# Reading a nanobody interface on a HicA family toxin

The target is a HicA family toxin from a type II toxin-antitoxin system of Nitrososphaerota.

Target sequence: MSLRNHNWRDVVKVLSRSGFQITRQKGSHIQLSHNDGRYVTVPRHDPIKEPTLKSILEQAKITKEEFFKQL

Starting nanobody (VHH): QLQLVESGGGLVQAGGSMRLSCAASGFSFINEMGWHRQAPGKQRELVAKILFDFAEYDDSVKGRFTISRDNTKNTVYLQMNSLKVEDTAVYYCAAIIYRYGGSLTYWGQGTQVTVSS

Predicted structure:
Amino acid sequence: MSLRNHNWRDVVKVLSRSGFQITRQKGSHIQLSHNDGRYVTVPRHDPIKEPTLKSILEQAKITKEEFFKQL
Amino acid sequence: QLQLVESGGGLVQAGGSMRLSCAASGFSFINEMGWHRQAPGKQRELVAKILFDFAEYDDSVKGRFTISRDNTKNTVYLQMNSLKVEDTAVYYCAAIIYRYGGSLTYWGQGTQVTVSS
């Protein structure tokens, strides 16, 4: 499974399923936070570039395997 | 108690316009809101959904219908223009909450839209 060619909507859905809630939208970015203090920002631009998705998953503490499981 | 209340349905002539509203109450948070419809003898199908200001539409309504959402009131709207007889259906409001392992969908009771020729 590749981290390339994923849409921002699917990334937000996985984060939401992992307990993140959208707290703010400003322009081209969506901000999400978790009750335990974790915090990520997702650009609203498709497709999400692979390095950007890797960074989002690292900040969210979501493994690659969990990402594909929650798609 | 969680509640979705649709309003705005009724009878309209083909080519006309109608606006549906749906107010959600009792929810602390809703990821996505949308509209589905069910015509007699058919399955309920998606019409439009919105996450923030990002809308998606069924191909049959693109260019004619517009979904919008007022997050401060947890209210979603469906502006329906250039209505056709085939748009006749019961329209249901949906509130979608993303949870680990899946999604939860809550439904309103529906509002009838009848398009006469």

Numbering runs sequentially along each chain, without an antibody scheme. On the target, the site covers a helical stretch from Trp8 to Arg17, strand residues Gln21 to Gln25 and Ile30, the loop residue Arg44, and another helical patch at Glu66, Lys69 and Gln70. The nanobody meets it with its binding loops, CDR1, CDR2 and CDR3.

All structures here are computed, so every effect on binding is a prediction rather than a measurement. Each candidate adds mutations to the template, the best nanobody so far, and is compared with it.

## 1. What does F54L do?

Phe54 in CDR2 rests against target Trp8, and a backbone hydrogen bond links it to target Arg9.

Result: The mutation is predicted to weaken binding, and the template stays. No reliable bound structure emerges, but leucine may be a poor substitute for a flat ring beside tryptophan.

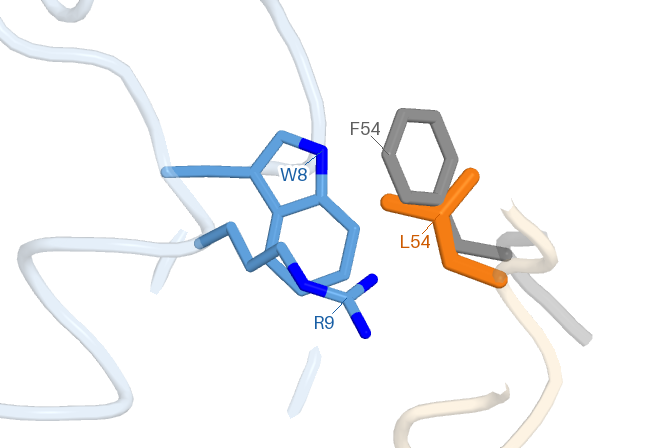
F54L beside target Trp8 and Arg9, with the old side chain gray, the new one orange and target residues blue. Throughout, dashed lines are the polar contacts of just the one model drawn; some don't hold up in repeat predictions, and the text doesn't count them.

## 2. How does F52P+Y98F fare?

Phe52 in CDR2 contacts target Ile22 and Gln25. Tyr98 in CDR3 lies against target Lys13, Ser16 and Arg17.

Result: This pair is predicted to be very damaging, and the model cannot place it with confidence. Proline could distort CDR2, or the tyrosine hydroxyl could matter; the two effects are not separated.

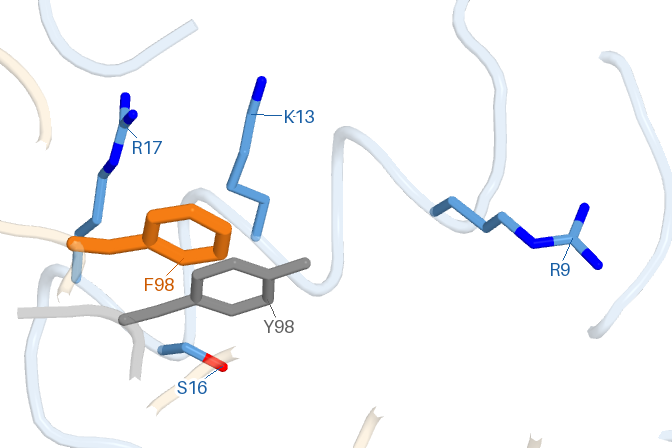
Y98F with target Arg9, Lys13, Ser16 and Arg17.

## 3. What happens with E32D+G101A?

Glu32 in CDR1 has no consistent target contact. Gly101 in CDR3 makes a backbone hydrogen bond to target Gln70.

Result: The candidate is predicted to bind far worse. Both changes are chemically small, and with no dependable complex to inspect, the contacts do not explain the loss.

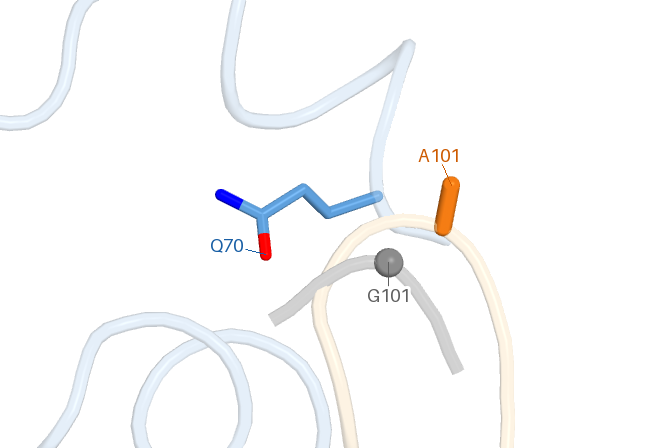
G101A beside target Gln70.

## 4. What does the added bulk of F52W+G101L do?

Tryptophan replaces Phe52 next to target Ile22 and Gln25, while leucine replaces Gly101, the backbone partner of target Gln70.

Result: The pair is predicted to be tolerated, without a gain, and is not kept. Trp52 lies along target Ile22, Thr23 and Arg24. Leu101 retains the backbone bond and reaches target Lys69, but the nanobody's Tyr100 loses its backbone bond to target Arg17. Gains and losses may cancel.

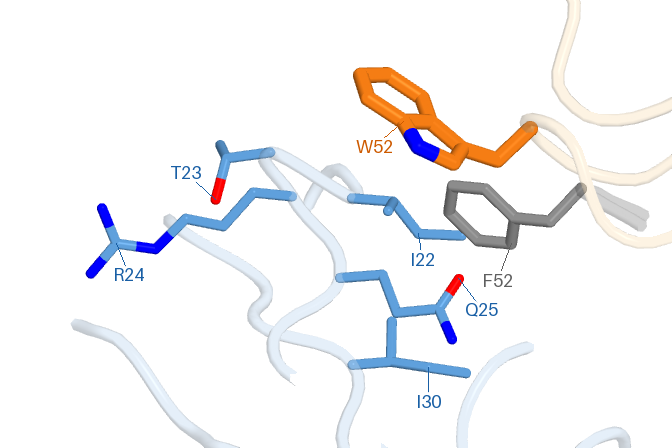
F52W with target Ile22, Thr23, Arg24, Gln25 and Ile30.

## 5. How does F52I+E56D compare?

Phe52 gives up its ring beside target Ile22 and Gln25. Glu56 in CDR2, which leans on target Arg9 and forms a salt bridge with it, becomes a shorter acid.

Result: Predicted binding is about the same, so the template stands. Ile52 contacts target Ile22 and Ile30, and Asp56 keeps the salt bridge without the packing. Preserving hydrophobic character and negative charge may be enough here.

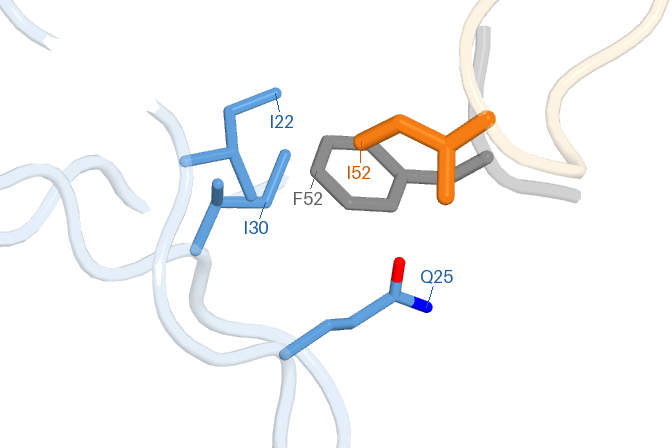
F52I with target Ile22, Gln25 and Ile30.

## 6. What comes of Y98T+G102Y?

Tyr98, which covers target Lys13, Ser16 and Arg17, shrinks. Gly102 in CDR3, joined to target Arg17 by a backbone hydrogen bond, gains a ring.

Result: Binding is predicted to diminish sharply, with no trustworthy bound arrangement. Lost packing at 98 and crowding at 102 are both plausible causes.

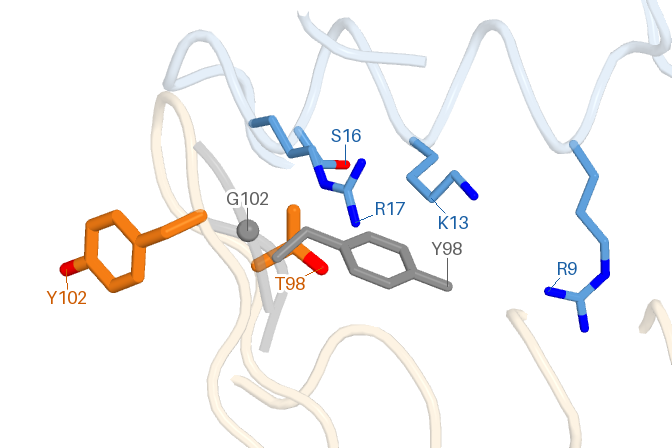
Y98T+G102Y laid onto the template's pose, with target Arg9, Lys13, Ser16 and Arg17.

## 7. What does F52V do alone?

A small branched side chain replaces the ring that contacts target Ile22 and Gln25.

Result: Valine is predicted to be tolerated, though it is not carried forward. It only grazes those residues, which suggests that the packing of Phe52 contributes little.

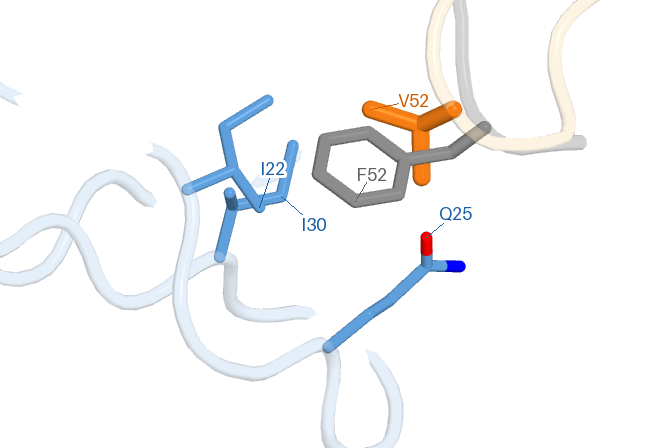
F52V with target Ile22, Gln25 and Ile30.

## 8. What follows from L51G?

Leu51 in CDR2 lightly brushes target Trp8, Arg9, Val12 and Ile22. Glycine removes its side chain.

Result: This candidate is far less likely to bind, by the model, and finds no convincing position on the target. Leucine may fill space between the target's helix and strand, or glycine may leave CDR2 too flexible.

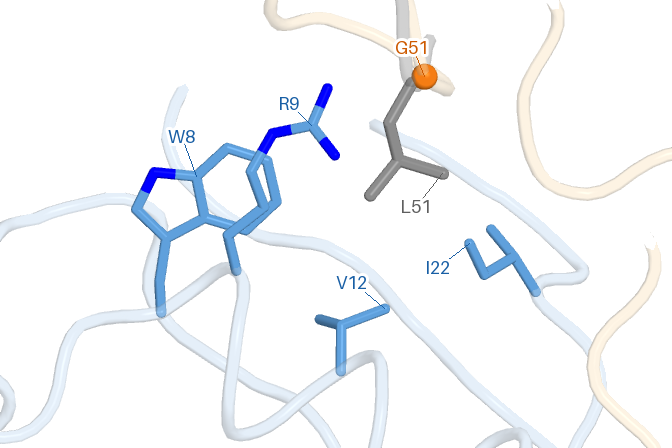
L51G laid onto the template's pose, with target Trp8, Arg9, Val12 and Ile22.

## 9. How does I50W fare?

Ile50 in CDR2 makes no lasting contact with the target, and tryptophan is much larger.

Result: The model predicts weaker binding and gives no reliable complex. The effect may be indirect, with the large ring disturbing the nanobody's own packing around CDR2.

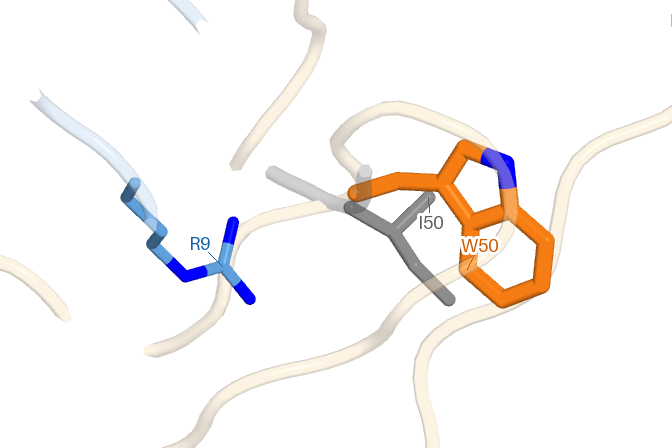
I50W with target Arg9.

## 10. What happens with E56Y+Y98Q?

Glu56 loses the charge that pairs with target Arg9, and Tyr98 loses the ring lying on target Lys13, Ser16 and Arg17.

Result: The combination is predicted to weaken binding greatly. Its placement is uncertain, and the missing salt bridge, the missing ring or both could be responsible.

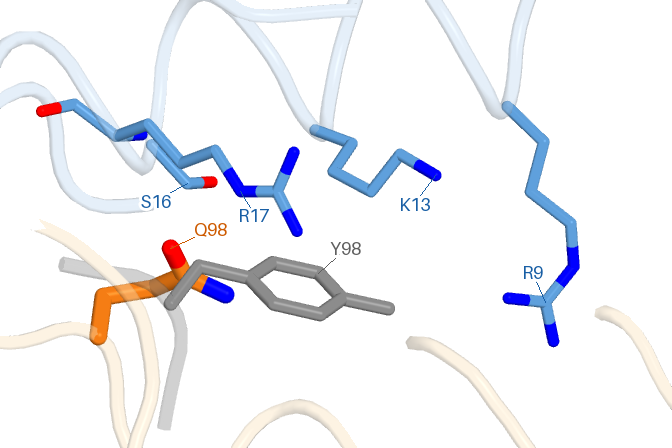
Y98Q laid onto the template's pose, with target Arg9, Lys13, Ser16 and Arg17.

## 11. How does F54L+G102P compare?

Leucine again replaces Phe54 beside target Trp8 and Arg9. Proline replaces Gly102, a backbone partner of target Arg17.

Result: The pair is predicted to bind worse, without a well-defined complex. F54L alone gives a similar outcome, so this says little about the proline.

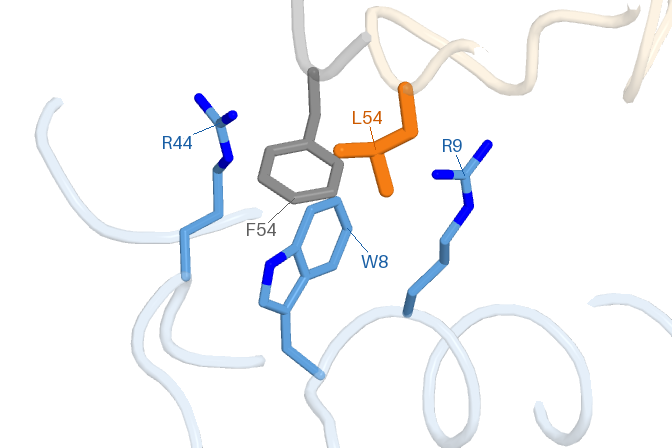
F54L with target Trp8, Arg9 and Arg44.

## 12. What does Y98M+R99V do?

Methionine takes the place of Tyr98 against target Lys13, Ser16 and Arg17. Its CDR3 neighbor Arg99, which only skims target Arg17, becomes valine.

Result: These mutations are predicted to be strongly damaging, and no clear binding mode appears. Every candidate altering Tyr98 so far shares this outcome, although each carries a second mutation.

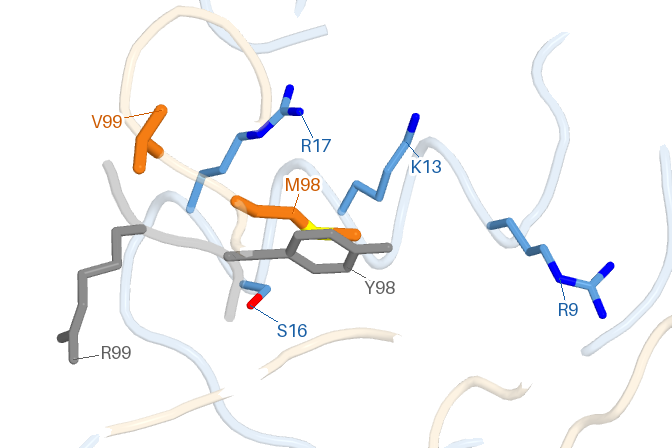
Y98M+R99V with target Arg9, Lys13, Ser16 and Arg17.

## 13. What comes of F52G+I96E?

Phe52 loses the whole side chain that meets target Ile22 and Gln25. Ile96 in CDR3, with no regular target contact, becomes an acid.

Result: Predicted binding hardly changes, and the template remains. Glu96 forms a salt bridge with target Lys13. Gly52 scarcely reaches target Gln25, while the nanobody's Asp53 gains packing and a backbone hydrogen bond there. Phe29 in CDR1 loses target Gln21, and Tyr100 loses its backbone bond to target Arg17, perhaps offsetting the gains.

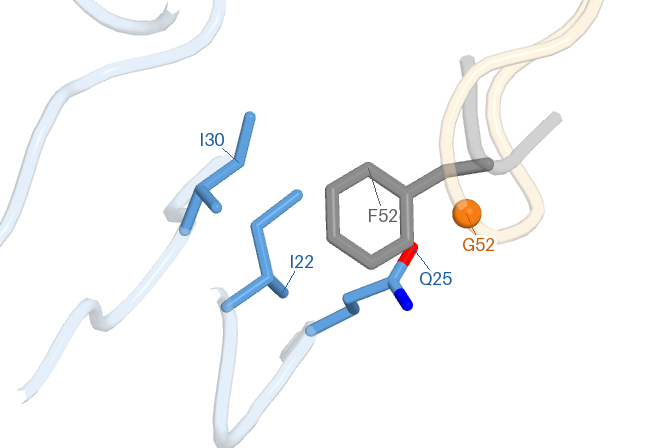
F52G with target Ile22, Gln25 and Ile30.

## 14. How does L51D+F52V fare?

A charge replaces Leu51 near target Trp8, Arg9, Val12 and Ile22. Phe52, beside target Ile22 and Gln25, again becomes valine.

Result: The pair is predicted to diminish binding, leaving the bound structure unresolved. Since F52V alone is tolerated, L51D is the likely cause. Like glycine, aspartate may fail to supply hydrophobic bulk in a largely nonpolar spot.

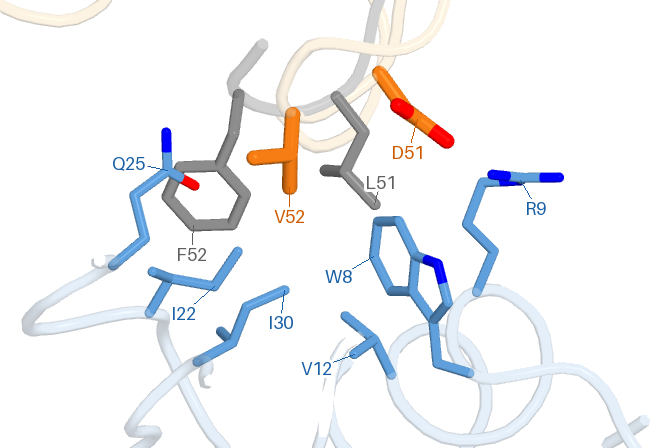
L51D+F52V with target Trp8, Arg9, Val12, Ile22, Gln25 and Ile30.

## 15. What happens with D53W?

Asp53 in CDR2 makes only glancing contact with target Gln25. Tryptophan removes its charge and adds bulk.

Result: The mutation is predicted to be tolerated but is not adopted. Trp53 hydrogen bonds to target Gln25 while Phe29 loses contact with target Gln21, apparently an even trade.

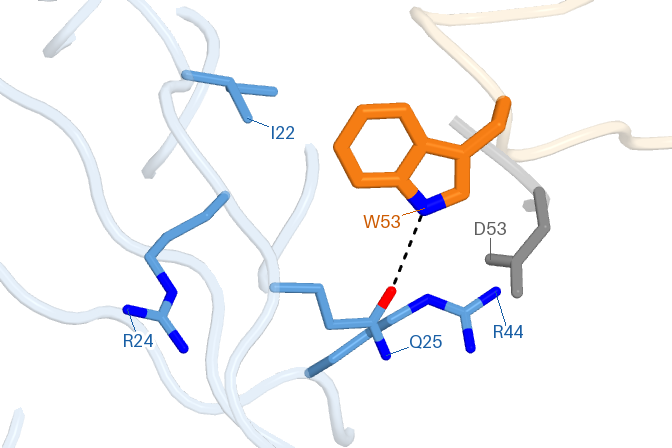
D53W with target Ile22, Arg24, Gln25 and Arg44.

## 16. What does N31D+A55P do?

Asn31 in CDR1 hydrogen bonds to target Ser16. Ala55 in CDR2 has no stable target contact.

Result: The pair is predicted to strengthen binding and becomes the new template. Asp31 now only brushes target Ser16, while Pro55 gains a backbone hydrogen bond to target Arg9. Proline may steady the loop, and the added acid may suit the positively charged helix, but neither mutation is tested alone.

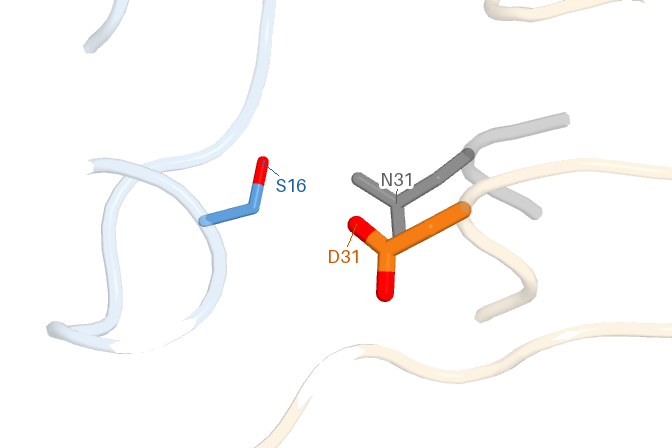
N31D beside target Ser16.

## 17. How does Y98L compare?

On the new template, leucine replaces Tyr98 against target Lys13, Ser16 and Arg17.

Result: The candidate is predicted to bind far worse, with no credible complex, and is dropped. This time the loss traces to position 98 alone. Hydrophobicity seems insufficient: tyrosine's ring probably suits the long lysine and arginine side chains, and its hydroxyl may also count, given the outcome of F52P+Y98F.

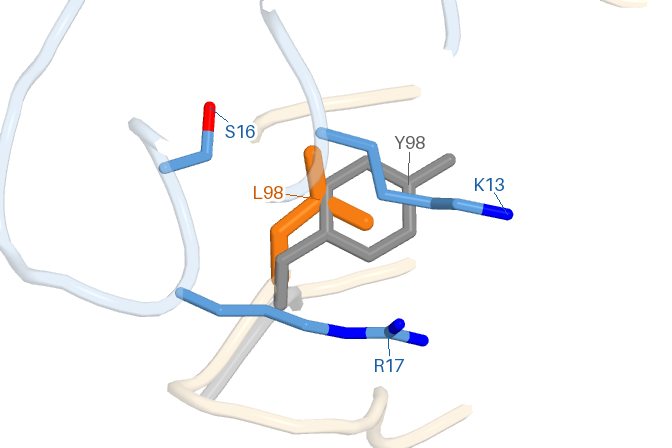
Y98L laid onto the template's pose, with target Lys13, Ser16 and Arg17.

## 18. What follows from S103D?

Ser103 in CDR3 hydrogen bonds to target Arg17. Aspartate puts a negative charge there.

Result: The mutation is predicted to boost binding and joins the template. Asp103 forms a salt bridge with target Arg17. That attraction probably outweighs a new close approach between positive charges, the nanobody's Lys49 and target Lys13.

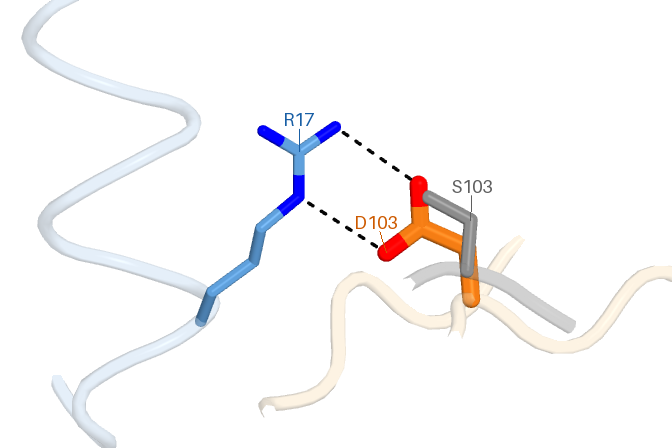
S103D beside target Arg17.

## The best design and what this target wants

Final nanobody: QLQLVESGGGLVQAGGSMRLSCAASGFSFIDEMGWHRQAPGKQRELVAKILFDFPEYDDSVKGRFTISRDNTKNTVYLQMNSLKVEDTAVYYCAAIIYRYGGDLTYWGQGTQVTVSS

The best design carries N31D+A55P+S103D. It is predicted to bind far better than the start, with moderate confidence in the modeled interface.

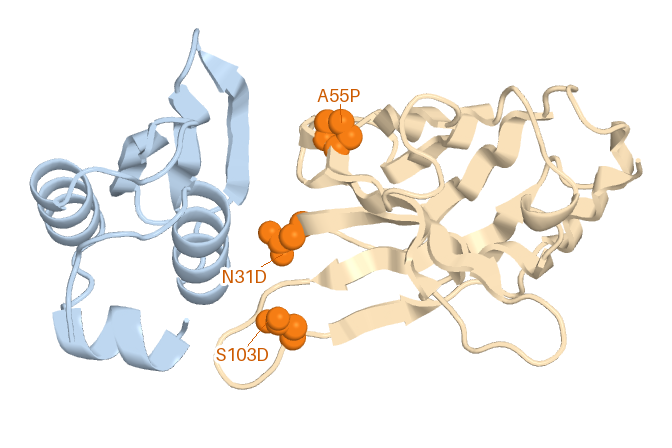
The final complex, with the target pale blue, the nanobody pale orange and side chains that differ from the start as orange spheres.

The predictions favor acids facing the target's basic helix: Glu56 at target Arg9, where aspartate also appears acceptable, and Asp103 at target Arg17. They also favor Asp31 and Pro55, taken together.

For packing, they favor tyrosine at 98 across target Lys13, Ser16 and Arg17, and hydrophobic leucine at 51 against target Ile22. Position 54 seems to want an aromatic ring, which in the final model meets target Trp8, Gln25, Ile30 and Arg44. Tyr100 adds a backbone bond to target Arg17 and Phe29 rests on target Gln21, though neither is varied here.

Position 52 accepts side chains of very different sizes, and 53 and 101 can take larger ones, all without predicted gain. The predictions argue against replacing Tyr98, stripping or charging Leu51, trading Phe54 for leucine, or putting tryptophan at 50, even though some of these positions have little direct contact with the target.